Researcher: What is the target, and where does the binder sit on it?

Modeller: It is a bacterial Dam-replacing domain protein, possibly just one domain of it. The binder, a nanobody, is modelled against a site made of helices, strands and a short loop, where acidic side chains lie beside hydrophobic ones. All structures here are computed, and calculation rather than measurement decides whether a swap strengthens binding, weakens it or leaves it alone.

Researcher: The target sequence is: MDCGWILDIMNCVEKLENKEFSLEEIYTFENFLSKKHPENKHIKDKIRQQLQILRDKGYLEFINRGFYKIK

The starting nanobody, numbered sequentially rather than by an antibody scheme, is: QVQLVESGGGLVQAGGSLRLSCAASGSTSGLSRMGWYRQAPGKQRELVAVITKAGNANYADSVEGRSTISSDNAKNTVYLQLSSLKPEDTAVYYCNAKVIIAGADPEVYNYWGQGTQVTVSS

Backbone model:
Amino acid sequence: MDCGWILDIMNCVEKLENKEFSLEEIYTFENFLSKKHPENKHIKDKIRQQLQILRDKGYLEFINRGFYKIK
Amino acid sequence: QVQLVESGGGLVQAGGSLRLSCAASGSTSGLSRMGWYRQAPGKQRELVAVITKAGNANYADSVEGRSTISSDNAKNTVYLQLSSLKPEDTAVYYCNAKVIIAGADPEVYNYWGQGTQVTVSS
Repeated sequence: MDCGWILDIMNCVEKLENKEFSLEEIYTFENFLSKKHPENKHIKDKIRQQLQILRDKGYLEFINRGFYKIK
Repeated sequence: QVQLVESGGGLVQAGGSLRLSCAASGSTSGLSRMGWYRQAPGKQRELVAVITKAGNANYADSVEGRSTISSDNAKNTVYLQLSSLKPEDTAVYYCNAKVIIAGADPEVYNYWGQGTQVTVSS
């Protein structure tokens, strides 16, 4: 069950503080997320998946050159 | 504890160019990105350009096509080349560095320089 994944990603994004952030920056939370979700062995893939969900919900947008922007 | 030293600002004619430099020193072992923001009188500070450790860059629309950000990771130094300068580019330009301390409870720190004045005259 993916309960709590989207909330965990949102919290990680908020911790980055800047309105614009890179995939590289959110990946620094990999160990944090791995400990919270020990059943998942593909944390980076899950991060990308969750960012797509957040875009589809209107929380953020994908911009050119590997960056994301909070709306 | 990161110190940022900016240089390269000054007075320039419209249509001219400037190269800004910013060197980071101190506790830089988590340095994730460096970049430039600017603030004109009476306006909010806005992004100009940012570059990640991997070399991925993002530019504000207002400088896209007229600017190039680059880095020398061995020196923890970032450069911003601005060309085709316009009077509306007049602002204080601030260097920014973000440090992320990875681990079980990541910590994020943003550091700012004192700023360097860029003035573009007609």

Each step builds on the current lead, the best design so far. What does methionine in place of Asn58, in the binder's CDR2, do?

Modeller: Predicted binding is about the same. Asn58 rests against the target's Phe67, and the longer, nonpolar methionine also reaches its Glu20 and Ile63. That wider reach brings no evident benefit, so asparagine stays.

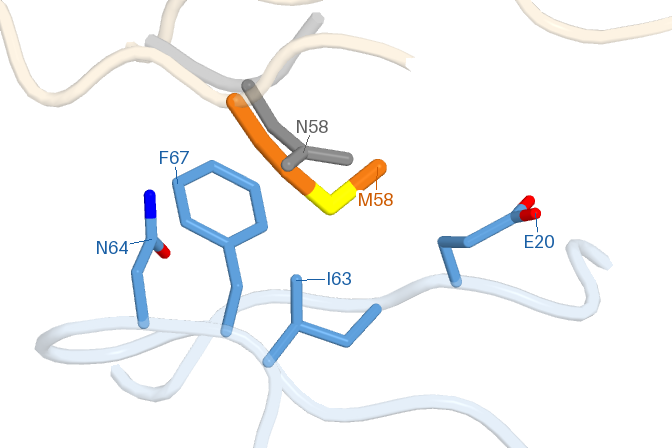
Methionine in place of Asn58 near the target's Glu20, Ile63, Asn64 and Phe67, with the old side chain gray, the new one orange and target residues blue. Here and below, any dashes link polar atoms that lie close in one sampled model; the text goes by what most predictions agree on, which may be fewer bonds.

Researcher: And serine in place of Asn56, in the same loop?

Modeller: The calculation has no real preference. Asn56 only grazes the target's Glu24, Arg65 and Phe67, and the shorter serine grazes just Phe67. Elsewhere, the binder's Arg33 settles against the target's Glu25. Position 56 seems to have little contact to lose, and the swap is not kept.

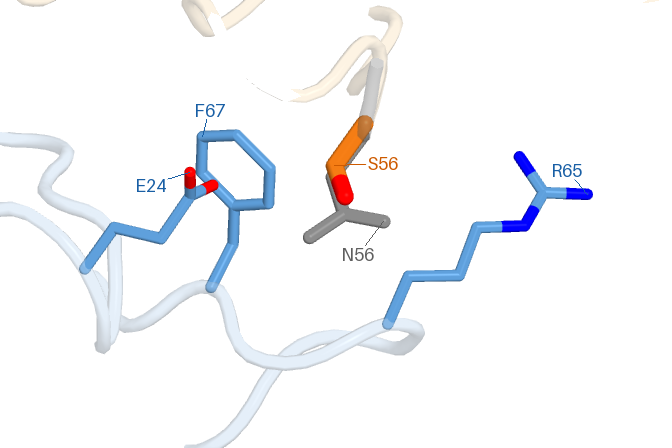
Serine in place of Asn56, with the target's Glu24, Arg65 and Phe67.

Researcher: What about arginine in place of Lys53, also in CDR2?

Modeller: The two perform alike in silico. Both are positively charged, and both merely brush the target's Glu24 without forming a salt bridge. The current lead is still the starting design.

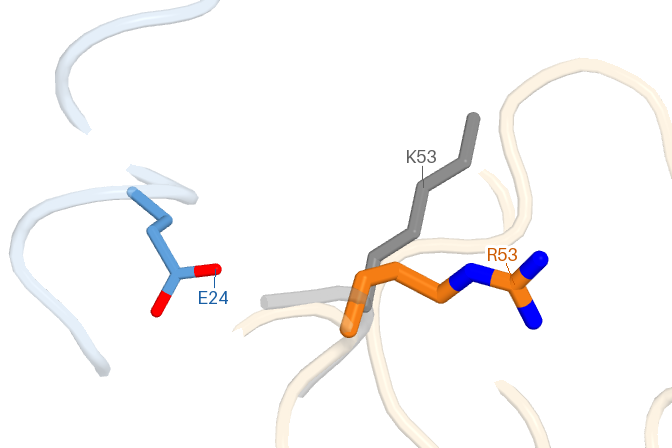
Arginine in place of Lys53, beside the target's Glu24.

Researcher: In CDR3, how does valine in place of Pro106 fare?

Modeller: It gives a predicted gain and becomes the current lead. Proline lies against the target's Phe29 and Phe32, while valine keeps only Phe29. The binder's Asn58 picks up the target's Ile63, but its Asp105 loses a salt bridge to the target's Lys15. These contacts do not readily explain the gain. Perhaps removing proline's rigid ring lets the loop settle more comfortably while keeping a compact hydrophobic group there.

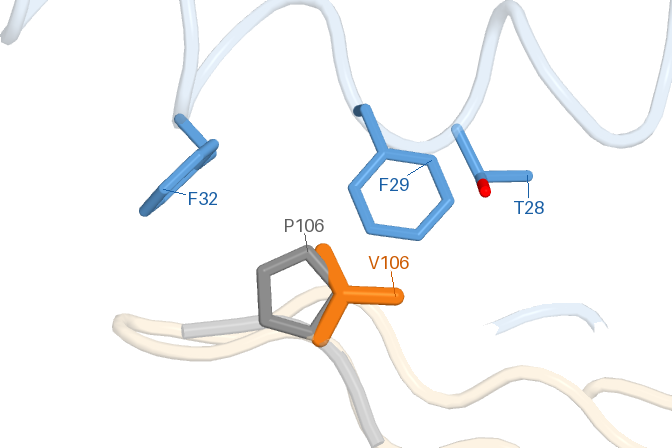
Valine in place of Pro106, with the target's Thr28, Phe29 and Phe32.

Researcher: What happens with leucine in place of Ser32, in CDR1?

Modeller: The calculation favors it, and it joins Val106 in the current lead. Serine hardly reaches the target's Glu25, whereas leucine sits against it, as the neighbouring binder residue Arg33 now does too. Glutamate has a nonpolar stem beneath its charged tip, so leucine may help by covering that stem.

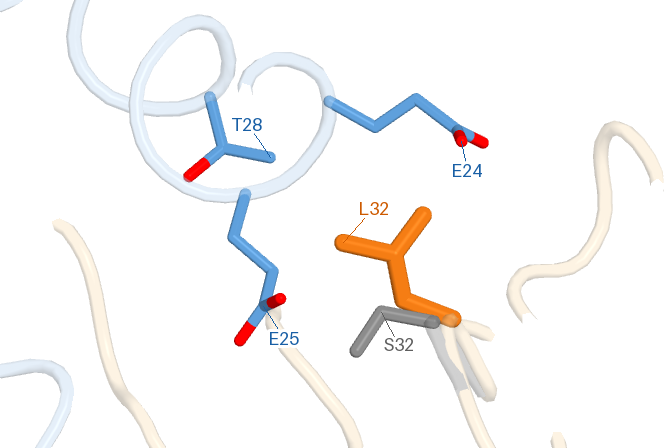
Leucine in place of Ser32, with the target's Glu24, Glu25 and Thr28.

Researcher: Back in CDR2, what about glycine in place of Ala54?

Modeller: There is no appreciable predicted change. The hydrogen bond to the target's Glu24 comes from the binder's backbone, so glycine makes it just as alanine does. The methyl group appears dispensable, but removing it gains nothing, and alanine remains.

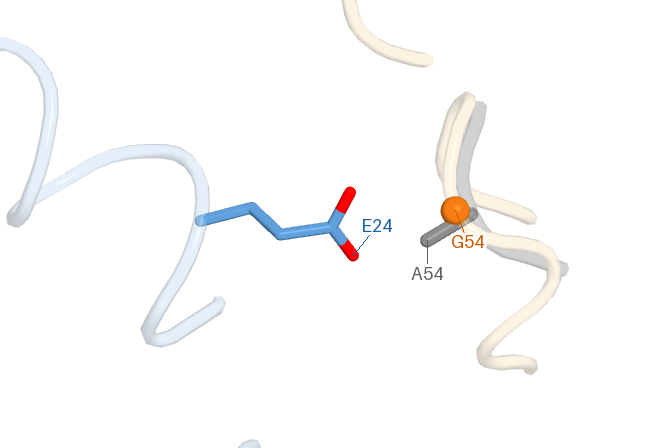
Glycine in place of Ala54, beside the target's Glu24.

Researcher: How does asparagine in place of Val108, in CDR3, come out?

Modeller: It is a far poorer predicted binder and is dropped. Valine nestles against the target's Lys15 and Leu16. With asparagine the complex cannot be modelled reliably, so there are no new contacts to trust. A plausible reason is that a polar amide suits this hydrophobic contact badly, giving up water without finding hydrogen-bond partners.

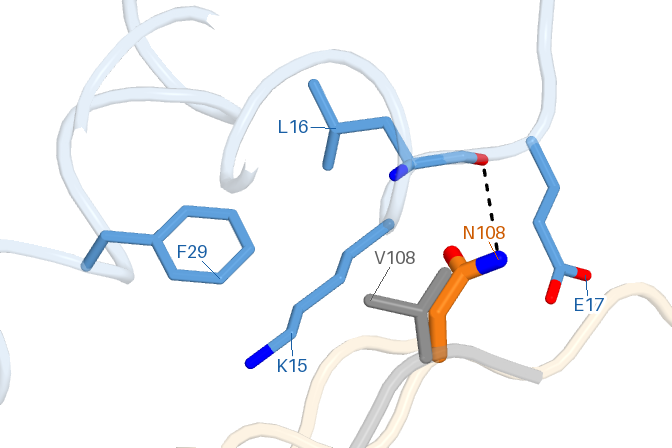
Asparagine in place of Val108, with the target's Lys15, Leu16, Glu17 and Phe29.

Researcher: And tryptophan in place of Val108?

Modeller: That is a large predicted loss too, and again the nanobody's placement is uncertain. Tryptophan is largely hydrophobic, but its rings may be too bulky for the space beside the target's Lys15 and Leu16. Together, the two swaps suggest that this position needs to be both small and nonpolar. Valine stays.

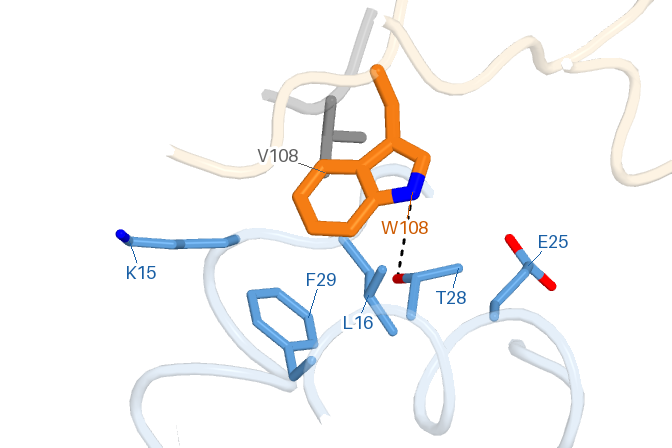
Tryptophan in place of Val108, with the target's Lys15, Leu16, Glu25, Thr28 and Phe29.

Researcher: What does threonine in place of Ala102 do, in the same loop?

Modeller: It comes out about level in silico. Alanine skims the target's Thr28, and the larger threonine makes fuller contact with it. There is apparently room for the extra atoms but no clear reward, so the current lead keeps alanine.

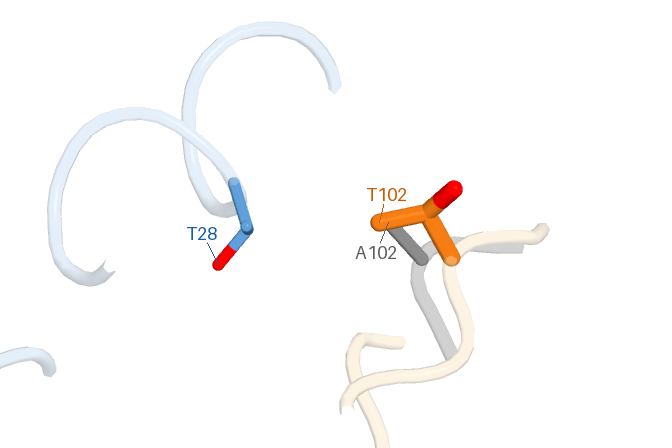
Threonine in place of Ala102, beside the target's Thr28.

Researcher: In CDR1, what about asparagine in place of Arg33?

Modeller: It is strongly disfavored by the calculation. In the current lead, Arg33 forms salt bridges with the target's Glu20 and Glu25, hydrogen-bonds to Asn18 and the Glu20 backbone, and lies against Asn18 and Glu25. The variant yields no dependable model of the complex. Asparagine can hydrogen-bond, but it is short and neutral, and probably cannot span that network.

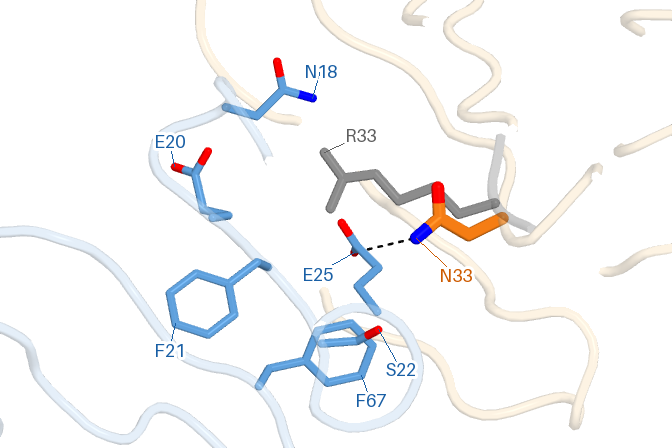
Asparagine in place of Arg33, with the target's Asn18, Glu20, Phe21, Ser22, Glu25 and Phe67.

Researcher: And leucine in place of Arg33?

Modeller: Leucine underperforms badly in silico, with its binding geometry also unresolved. It could mimic arginine's nonpolar stem, but its side chain offers neither charge nor hydrogen bonds, which would presumably leave the target's Glu20 and Glu25 less well paired.

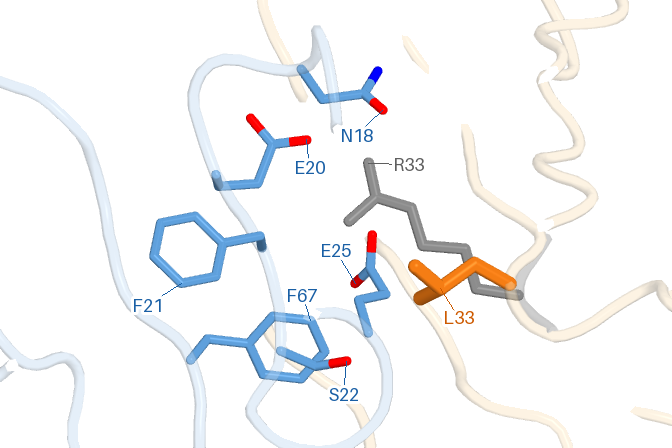
Leucine in place of Arg33, laid onto the earlier design's pose, with the target's Asn18, Glu20, Phe21, Ser22, Glu25 and Phe67.

Researcher: What about lysine in place of Arg33?

Modeller: The predicted loss is again large, and no trustworthy arrangement emerges. Lysine keeps the positive charge, so charge alone appears insufficient. Arginine's flat guanidinium group reaches farther and donates hydrogen bonds in several directions, which may let it engage the target's Asn18, Glu20 and Glu25 together. Arg33 is retained.

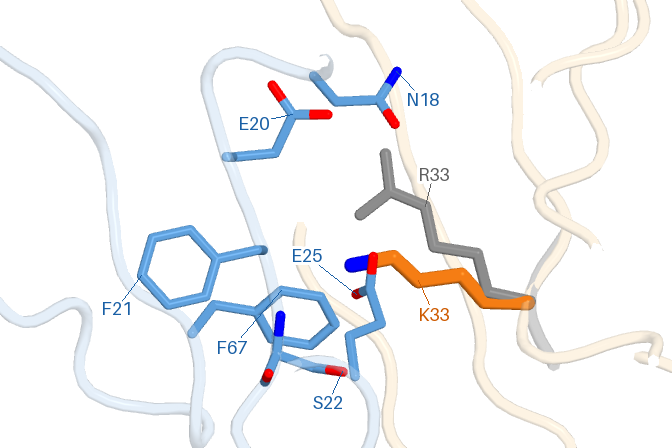
Lysine in place of Arg33, laid onto the earlier design's pose, with the target's Asn18, Glu20, Phe21, Ser22, Glu25 and Phe67.

Researcher: How does glutamine in place of Asn110, in CDR3, fare?

Modeller: It is a better predicted binder, and the current lead now carries it along with Leu32 and Val106. Asparagine hydrogen-bonds to the target's Glu17, Asn18 and Leu16 backbone. Glutamine keeps the bonds to Glu17 and Asn18 but gives up the one to Leu16, and the binder's Thr52 loses contact with the target's Phe67. The contacts alone do not account for the gain, though the longer side chain might present its amide with less strain.

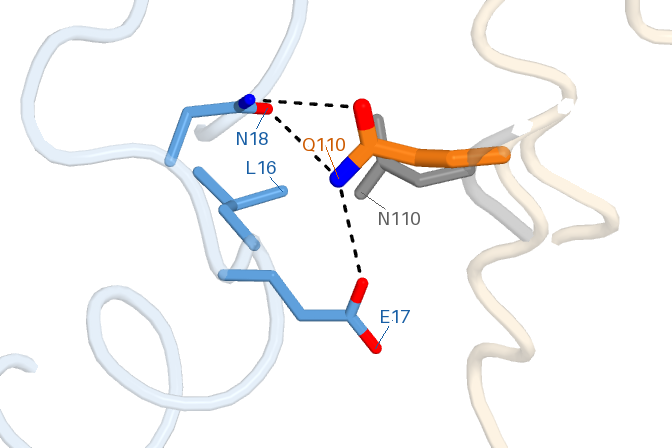
Glutamine in place of Asn110, with the target's Leu16, Glu17 and Asn18.

Researcher: And histidine in place of that Gln110?

Modeller: The result is a predicted loss. Histidine hydrogen-bonds to the target's Leu16 backbone and leans on Glu17, but loses glutamine's hydrogen bonds to Glu17 and Asn18. Both amides make those bonds, which suggests that an amide suits this loop of the target better than a rigid ring does. Glutamine stays.

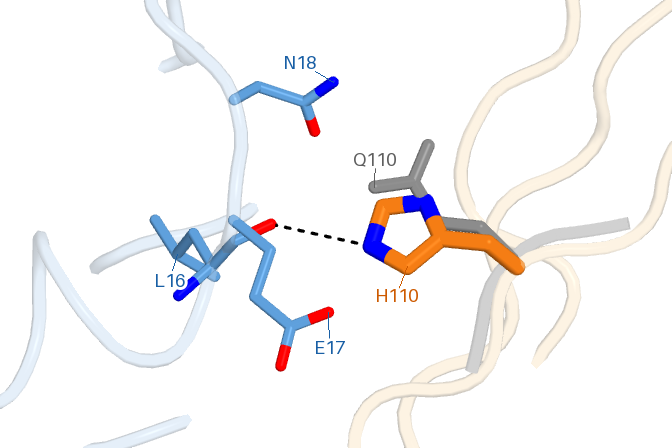
Histidine in place of Gln110, with the target's Leu16, Glu17 and Asn18.

Researcher: What does phenylalanine in place of Val106 do?

Modeller: The calculation disfavors it heavily, so it is set aside. Valine contacts the target's Phe29, and phenylalanine extends to Asn31 and Phe32 as well. Elsewhere, the binder's Arg33 regains a hydrogen bond to the target's Asn18 and its Thr52 meets Phe67 again, while its Ala54 no longer rests against Glu24. Added contacts do not explain a loss, but the large ring may push CDR3 out of its preferred position.

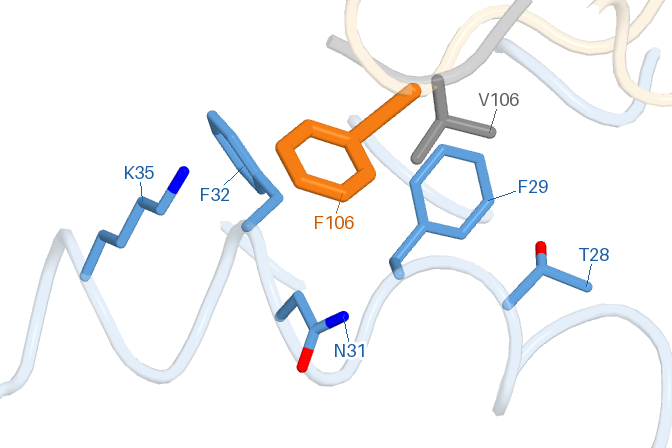
Phenylalanine in place of Val106, with the target's Thr28, Phe29, Asn31, Phe32 and Lys35.

Researcher: And leucine in place of Val106?

Modeller: It falls far short of the current lead in silico. Leucine touches the target's Lys15 and Phe32 as well as Phe29, and the binder's Arg33 regains its bond to Asn18. However, the binder's Ala54 and Ala102 lose their snug contacts with the target's Glu24 and Thr28, respectively. Since both larger side chains fare much worse than valine, this spot probably prefers a compact residue.

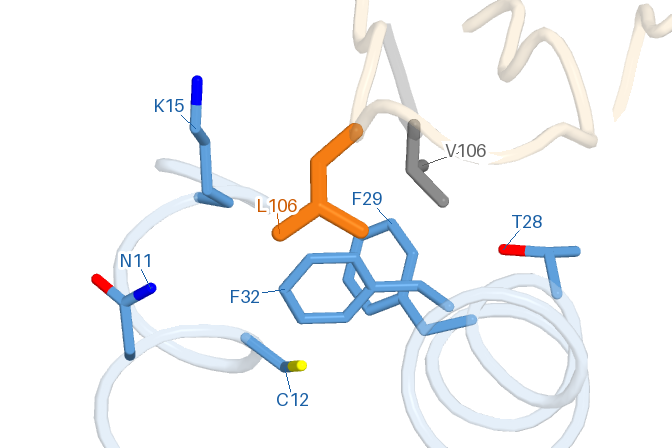
Leucine in place of Val106, with the target's Asn11, Cys12, Lys15, Thr28, Phe29 and Phe32.

Researcher: Which design is best overall?

Modeller: The one with leucine in place of Ser32, valine in place of Pro106 and glutamine in place of Asn110. It is a far better predicted binder than the start, and its interface is modelled with confidence.

Its sequence is: QVQLVESGGGLVQAGGSLRLSCAASGSTSGLLRMGWYRQAPGKQRELVAVITKAGNANYADSVEGRSTISSDNAKNTVYLQLSSLKPEDTAVYYCNAKVIIAGADVEVYQYWGQGTQVTVSS

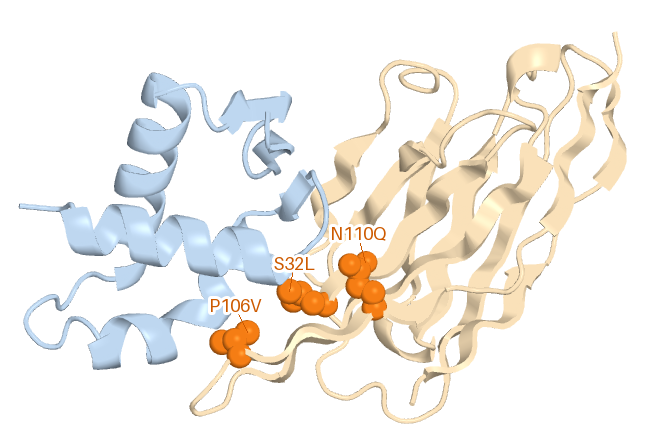
The final complex, with the target pale blue, the binder pale orange and the side chains that differ from the start as orange spheres.

Researcher: So what does this target want from a binder?

Modeller: The predictions favor arginine at binder position 33, pairing with the target's Glu20 and Glu25, and leucine at 32 against Glu25. In CDR3 they favor compact valines at 106 and 108, against the target's Phe29 and Leu16, and glutamine at 110, hydrogen-bonding to Glu17 and Asn18.

The binder's Lys98 also forms a salt bridge with the target's Glu25, while its Tyr37, Leu47, Val50, Thr52 and Ile100 fill out the interface, though no step tests these. Binder positions 53, 54, 56, 58 and 102 tolerate the swaps tried without benefiting.

The predictions argue against replacing Arg33, even with lysine, against polarity or bulk at 108, against histidine at 110, and against enlarging Val106, even when the larger side chain touches more of the target.